The target is a DUF4440 domain-containing protein.

Target sequence: MKTLKLTAFLTLLLFATSQIYSQNRDLETEKETVLEVMKSYKDALQNLTTEGTFELFTKDSKVFESGGVEGTYSHYIEHHLGPELGHFKSFTFSDYEIDVQVDAPYAFTTETYVYTIVLNPDDKGNSRTIKKKGVATSILKKIDDKWKIIKTHSSSRNTK

Starting minibinder: GSEEELEYYLRKMDEAGFSEKDKALFTYQFYSDDSQDFLEALEEWLEENGLEDLDSLTDEERDEAIDYAEEEASSYSPFFIYVLDRLFQ

Predicted complex (target, then binder):
């Protein structure tokens, strides 16, 4: 009787630890996928393009920037960021850090970075450089087996 | 931020050869708090230097005015800087 109860207890313990291990691996996979979404967005901006970015957001996503209410991602690109990219010589993110928390079907990110924009040169060949420290918080949702940004809020300030 | 001030900038942008898309972007951003803070700082610089408008600025004065506004404003649009660098060339 003691041997049977001990065997049953150890078997339940091994099953419970196996379930915990599987859940941790699934969580890390979800975090990596969310990170890839956020990196894909930043990489597109560094390439001065919005190609491939619309699929990263939901159609009814909400974008906020430095106190501005930008509407959906499509509206933000059409009226703000998209046209602006055409005037940049380069757009670079440095000191990039990201925190990812997953509570499926939702995820929450915080990004911190420095961005540097070199404007297209003027008629004399001079290019002004703009460098700012930025912070972004985003909410993602897993929809049809894909992580998509449903809300993002970014701000920036001059570097010291 | 008045409609008269916006019309001034849009006319200058048209004279400088900016597209209708660029003028639409400028109009979209003009009434934002970031842009208004920047433009107010720019006007402050003009007043402190005894200048009436942007038309009379040399390249060096324009750079100084933009640098001042960048430091004084809490935030600003990179596009506004792009426009101002070209507005009076």
């Amino acid at each position: 009787m003691k041997t049977l109860k001990l065997t049953a207890f150890l078997t339940l313990l091994l099953f419970a630890t196996s379930q915990i291990y599987s859940q941790n691996r699934d969580l890390e996979t979800e975090k990596e996928t969310v990170l890839e979404v956020m990196k894909s967005y930043k990489d597109a901006l560094q390439n001065l393009t919005t190609e491939g970015t619309f699929e990263l957001f939901t159609k009814d996503s909400k974008v906020f920037e430095s106190g501005g209410v930008e509407g959906t991602y499509s509206h933000y690109i059409e009226h703000h960021l998209g046209p602006e990219l055409g005037h940049f010589k380069s757009f670079t993110f440095s000191d990039y850090e990201i925190d990812v928390q997953v509570d499926a079907p939702y995820a929450f990110t915080t990004e911190t970075y420095v961005y540097t924009i070199v404007l297209n040169p003027d008629d004399k060949g001079n290019s002004r450089t703009i460098k700012k420290k930025g912070v972004a918080t985003s909410i993602l949702k897993k929809i049809d087996d894909k992580w998509k940004i449903i809300k993002t809020h970014s701000s920036s300030r001059n570097t010291k | 931020g008045s409609e008269e001030e916006l019309e001034y900038y849009l006319r200058k942008m048209d004279e400088a050869g900016f597209s209708e898309k660029d003028k639409a972007l400028f109009t979209y951003q003009f009434y934002s708090d970031d842009s208004q803070d920047f433009l107010e700082a720019l006007e402050e610089w003009l007043e402190e230097n005894g200048l009436e408008d942007l038309d009379s600025l040399t390249d060096e004065e324009r750079d100084e005015a933009i640098d001042y506004a960048e430091e004084e404003a809490s935030s600003y649009s990179p596009f506004f800087i792009y426009v101002l660098d070209r507005l009076f060339q």

Every structure and outcome here is a model's prediction, untested by experiment.

## Trial 1

Following Leu25Ile + Asp63Glu + Glu71Thr, the binder was predicted to bind more weakly than the starting design, our first reference. Binder Leu25 had rested against target His80, Pro83 and Glu84, Asp63 had formed a salt bridge with target Arg128, and Glu71 had only grazed the target. The variant could not be placed reliably, so its contacts offered no explanation.

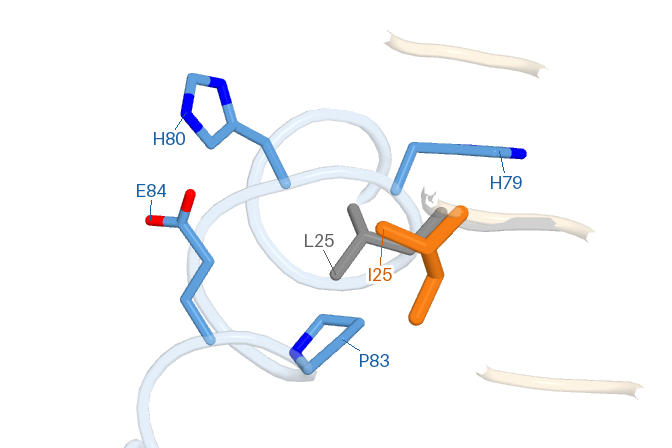
Leu25Ile beside target His79, His80, Pro83 and Glu84, with the old side chain gray, the new one orange and target residues blue. Each close-up shows one of several predicted models, with close polar atoms joined by dashes; some don't hold up in repeat predictions, and the text doesn't count them.

## Trial 2

Ala73Leu came out level with the reference in predicted binding. This binder loop position had brushed target Asn158, and leucine merely added a glancing contact with Lys132. The extra bulk apparently found little to grip, and the reference stayed.

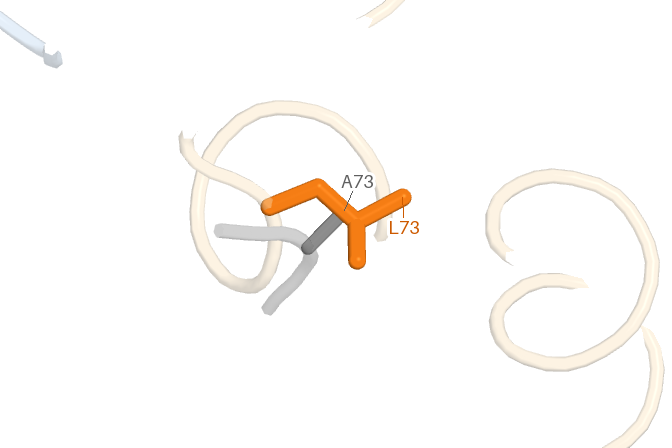
Ala73Leu, with no target residue near enough to draw.

## Trial 3

Predicted binding by the Arg86Phe variant trailed that of the reference. In the binder's fifth helix, arginine had donated hydrogen bonds to the backbone of target Asn120 and Pro121. Phenylalanine lay against target Asp122 and Asp123 but could donate none, probably a poor trade beside an acidic loop.

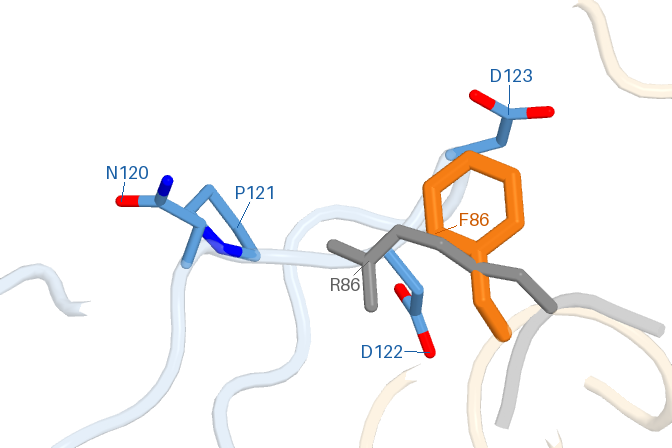
Arg86Phe beside target Asn120, Pro121, Asp122 and Asp123.

## Trial 4

Introducing Lys21Val + Glu71Asp + Gln89Met lowered the binder's predicted affinity. Binder Lys21 had leaned on target Pro83 and Gln89 on target Asp123, while Glu71 was peripheral. With no dependable model of the new complex, we could not trace the loss to any one swap.

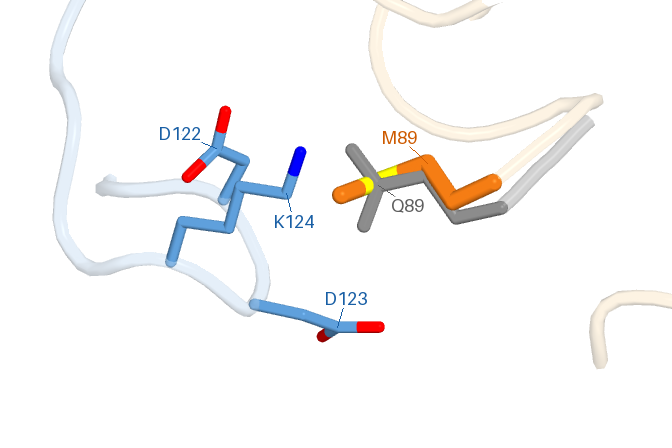
Gln89Met beside target Asp122, Asp123 and Lys124.

## Trial 5

With Ser74Pro, the binder was expected to bind about as strongly as before. Serine in this binder loop had no lasting target contact, whereas the proline variant made a backbone hydrogen bond to target Lys132. That bond had also appeared with Ala73Leu, again without benefit, and the reference stood.

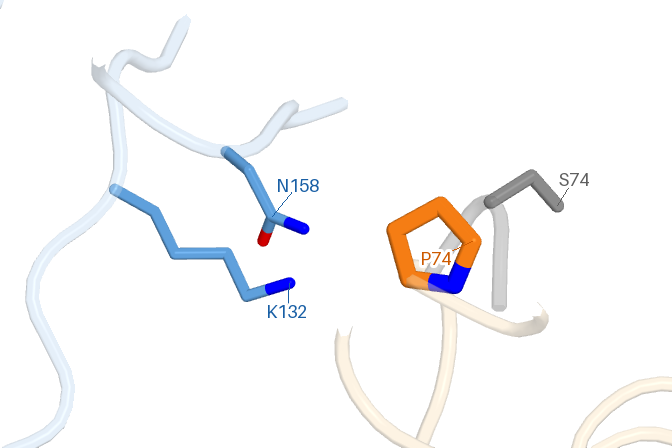
Ser74Pro near target Lys132 and Asn158.

## Trial 6

For Asp63Pro + Ile66Met + Gln89Glu, the prediction was weaker binding than the reference. Binder Met66 still touched target Arg128, but Pro63 gave up the salt bridge to it and may have strained the fourth helix. Binder Glu89 hydrogen-bonded to the backbone of target Asp123, yet brought negative charge near both that residue and Asp122. Either the lost bridge or the repulsion could have hurt.

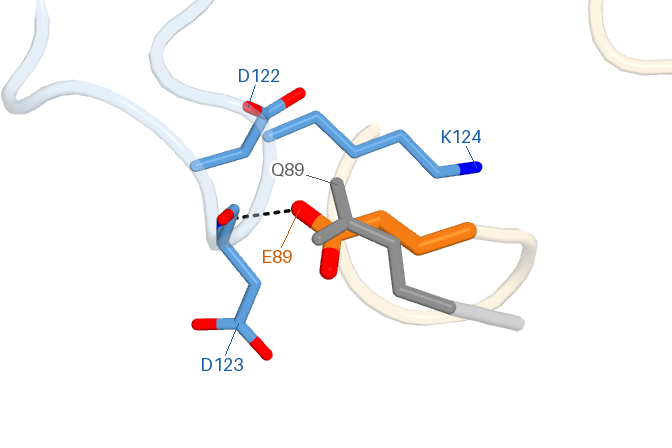
Gln89Glu beside target Asp122, Asp123 and Lys124.

## Trial 7

Modelled binding by Tyr28Ile + Asp67Ser + Ser75Ala fell far behind the reference. Binder Tyr28, in the second helix, had nestled against target His75, His79 and His80 and hydrogen-bonded to target Glu70. Binder Asp67 had paired with target Arg128, while Ser75 made only faint contacts. The variant's placement was uncertain, but removing both an aromatic anchor and a charged partner was a plausible cause.

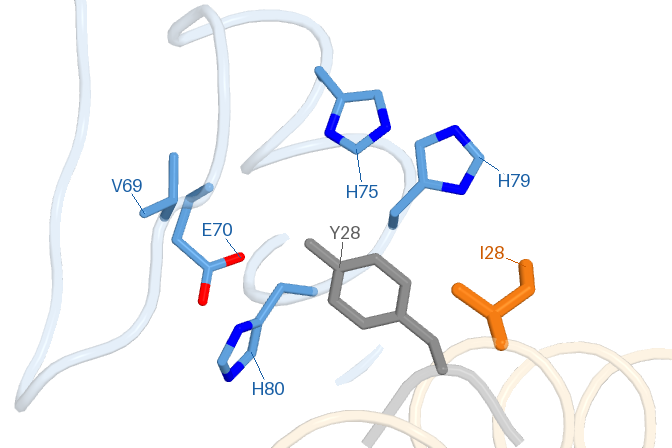
Tyr28Ile among target Val69, Glu70, His75, His79 and His80.

## Trial 8

Introducing Asp59Glu + Ala73Leu + Tyr82Phe left predicted affinity about unchanged. Binder Glu59 preserved the salt bridge to target Lys124, though it neared negatively charged Asp122, and Leu73 remained marginal. Binder Phe82 lost the hydrogen bond to target His87 but still pressed against His87 and Leu119, and reached Asn120. The ring seemed to matter more than its hydroxyl. We kept the reference.

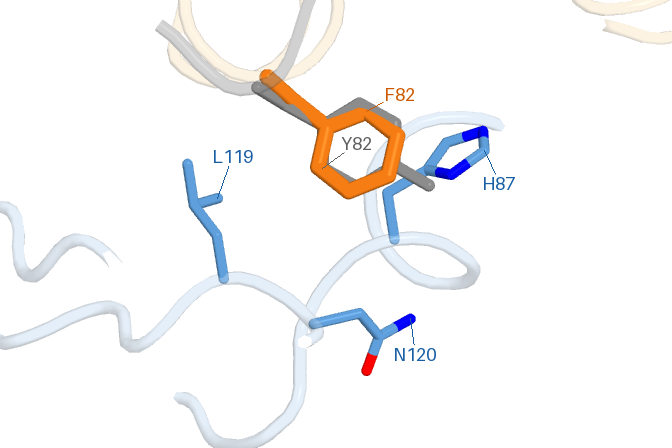
Tyr82Phe beside target His87, Leu119 and Asn120.

## Trial 9

After Ser77Thr, the binder was predicted to hold the target much as before. This loop position lost its hydrogen bond to target Glu84, but neighbouring binder Tyr76 formed one instead, and binder Glu70 paired with target Lys132. The rearrangement may have offset the loss, and the swap was not retained.

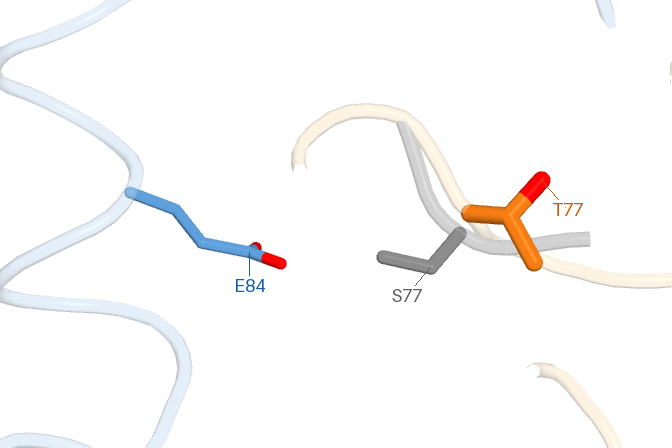
Ser77Thr near target Glu84.

## Trial 10

Asp22Lys + Leu25Tyr + Arg86His ranked below the reference in computed binding. Binder Tyr25 added hydrogen bonds to target Glu84 and the His80 backbone. However, Lys22 lost aspartate's hydrogen bond to target His87, and His86 kept the backbone bond to target Pro121 but not to Asn120. Binder Pro78 and Phe79 also lost packing, so the gains at one position may have been outweighed elsewhere.

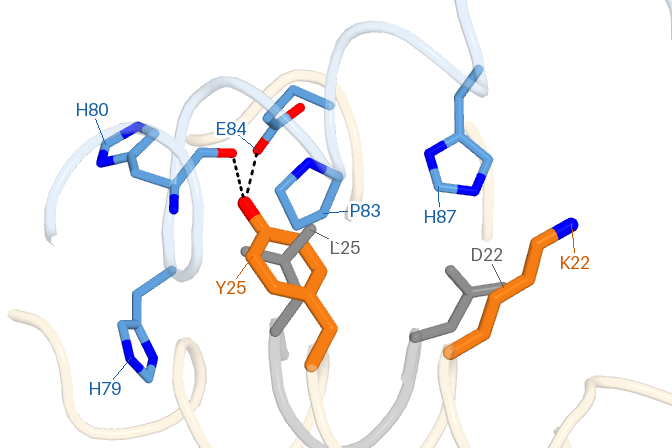
Leu25Tyr and Asp22Lys beside target His79, His80, Pro83, Glu84 and His87.

## Trial 11

Predicted binding by Leu25Ala + Ile66Leu + Ile81Val surpassed that of the reference. Binder Leu66 stayed against target Arg128, while Ala25 now touched only target Pro83 and Val81 only target Ile130. Elsewhere, binder Asp22 settled against target His87, and Asp59 against target Lys124. Smaller side chains perhaps let the helices seat better, although no swap was tested alone. This became the reference.

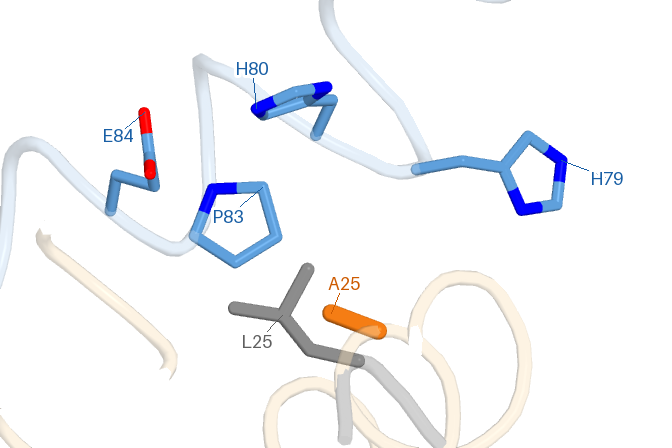
Leu25Ala beside target His79, His80, Pro83 and Glu84.

## Trial 12

Introducing Phe79Leu raised predicted affinity. At the start of the binder's fifth helix, leucine kept the packing and backbone hydrogen bond with target Glu84, while letting go of His87. Binder Val81 now reached target Leu119, suggesting that a smaller hydrophobic side chain allowed a closer fit. The swap was carried forward.

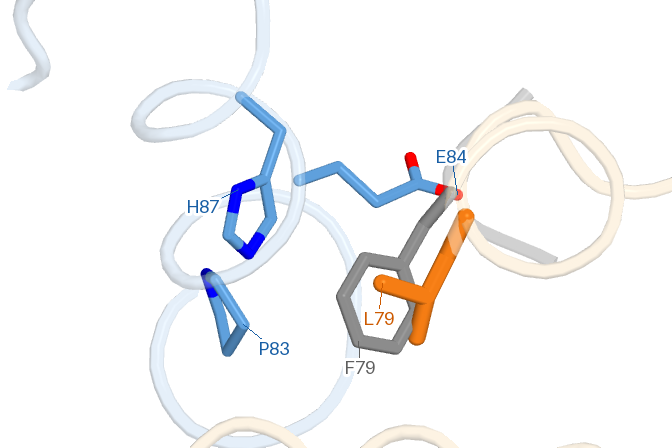
Phe79Leu beside target Pro83, Glu84 and His87.

## Trial 13

Following Asp67Ala + Pro78Ala + Leu79Phe, the binder was predicted to bind far more weakly. Binder Ala67 could not form the salt bridge to target Arg128. Binder Ala78 still met target Phe88 and Ile117 but lost proline's contact with Ile130. Restoring Phe79 undid the previous swap, and binder Val81 again lost target Leu119. All three may have contributed.

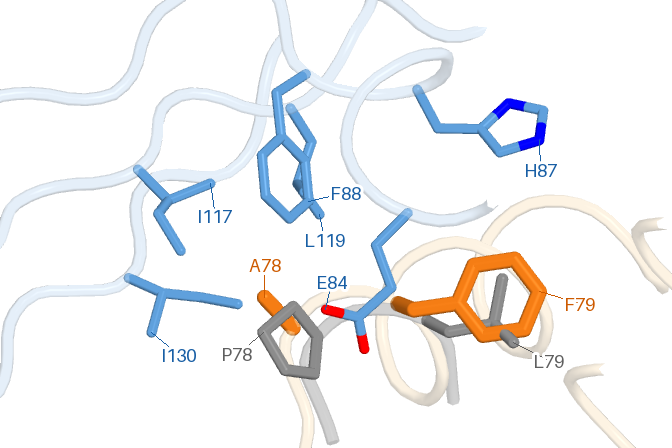
Pro78Ala and Leu79Phe near target Glu84, His87, Phe88, Ile117, Leu119 and Ile130.

## Trial 14

Tyr8Glu + Ala16Lys + Phe80Met came out ahead of the reference in predicted binding. These positions, two in the binder's first helix and one in its fifth, had no stable target contact before or after, so the contacts did not explain the gain. All three swaps entered the reference.

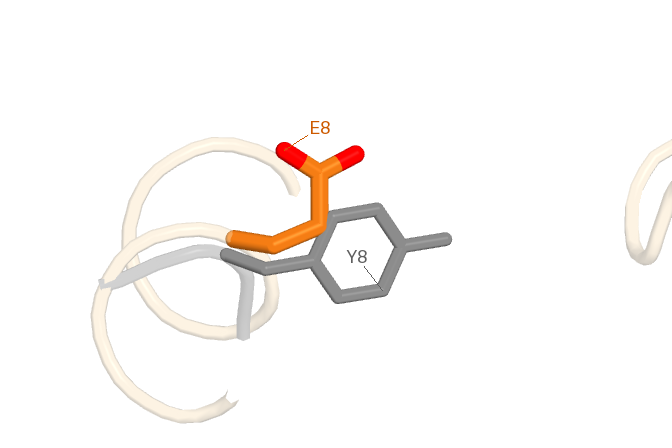
Tyr8Glu, with no target residue within drawing range.

## Trial 15

Computed binding by Asp22Glu + Ala25Val + Tyr76Asp lagged far behind the reference. Binder Glu22 lost the hydrogen bond to target His87, while Val25 still touched target Pro83. Binder Asp76 bonded to target Tyr115, but abandoned tyrosine's packing on Ile130 and sat near the like charge of target Glu65. Burying less hydrophobic surface while adding repulsion was one likely cost.

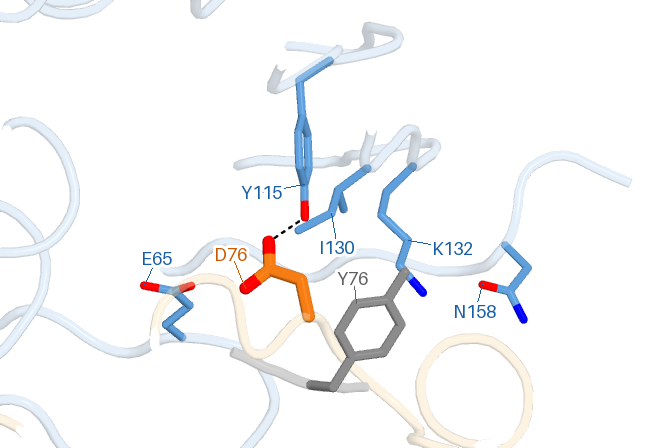
Tyr76Asp near target Glu65, Tyr115, Ile130, Lys132 and Asn158.

## Trial 16

Introducing Phe30Tyr + Glu40Ala + Asp85Asn increased predicted affinity. Binder positions 30 and 40 had no sustained target contact in either form. Binder Asp85 had sat near negatively charged target Asp122, and neutral asparagine hydrogen-bonded to it instead, still touching Arg128. Binder Lys16 also gained a salt bridge to target Asp123. Relieving repulsion was a plausible explanation, though it was not isolated. This became the reference.

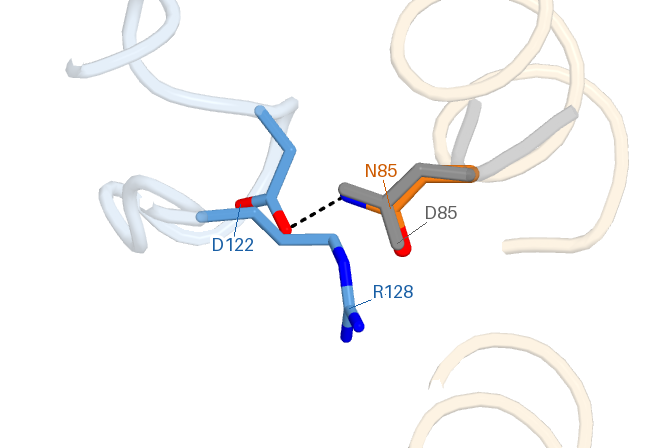
Asp85Asn beside target Asp122 and Arg128.

## Trial 17

With Gln29Ser + Asp59Ser + Arg86Gln, the binder was expected to bind more weakly. Binder Ser29 no longer reached target His80, and Ser59 lost the salt bridge to target Lys124. Binder Gln86 bonded to the backbone of target Pro121 but surrendered the salt bridge that arginine had by now made with Asp123. These polar losses probably added up.

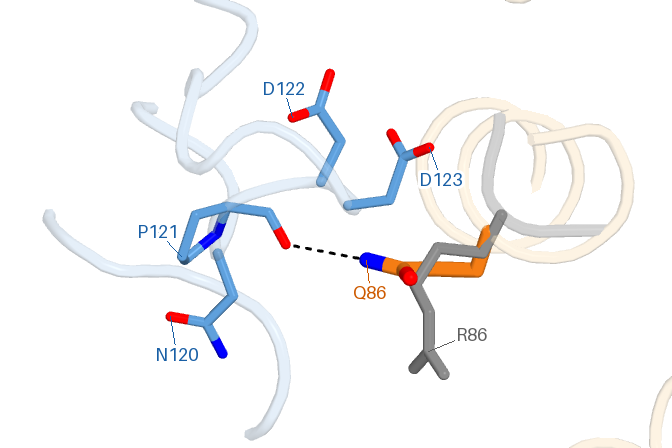
Arg86Gln beside target Asn120, Pro121, Asp122 and Asp123.

## The resulting design

The best design came from trial 16 and accumulated the swaps of trials 11, 12, 14 and 16. It had a confidently modelled interface and was predicted to bind far better than the start.

Final sequence: GSEEELEEYLRKMDEKGFSEKDKAAFTYQYYSDDSQDFLAALEEWLEENGLEDLDSLTDEERDEALDYAEEEASSYSPLMVYVLNRLFQ

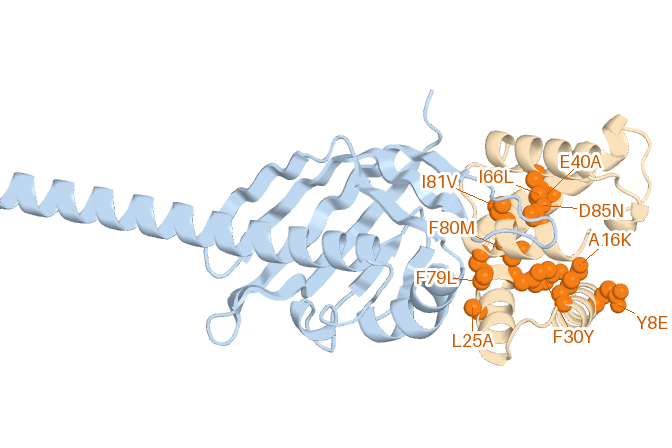
The final complex, with the target pale blue, the binder pale orange and side chains changed from the start as orange spheres.

## What this target wants

The predictions favored matching charges around the target's mixed loop: acidic binder residues at 59, 63 and 67 for target Lys124 and Arg128, and Arg86 with neutral Asn85 facing target Asp122 and Asp123. Every replacement of Arg86 belonged to a design predicted to be weaker, as did a negative charge at binder position 76 or 89.

Along the target's histidine-rich helix, they favored keeping binder Tyr28, the hydrogen-bonding Asp22 and Gln29, and a small residue at 25. Around target Phe88, Leu119 and Ile130, they favored hydrophobic packing from binder Tyr76, Pro78, Val81 and an aromatic ring at 82, with leucine rather than phenylalanine nearby at 79. Since most swaps came in groups, the firmest preferences were for Leu79 and Arg86. Beyond those, the models argued against breaking the salt bridges or removing the rings that rested on the target at 28, 76 and 78.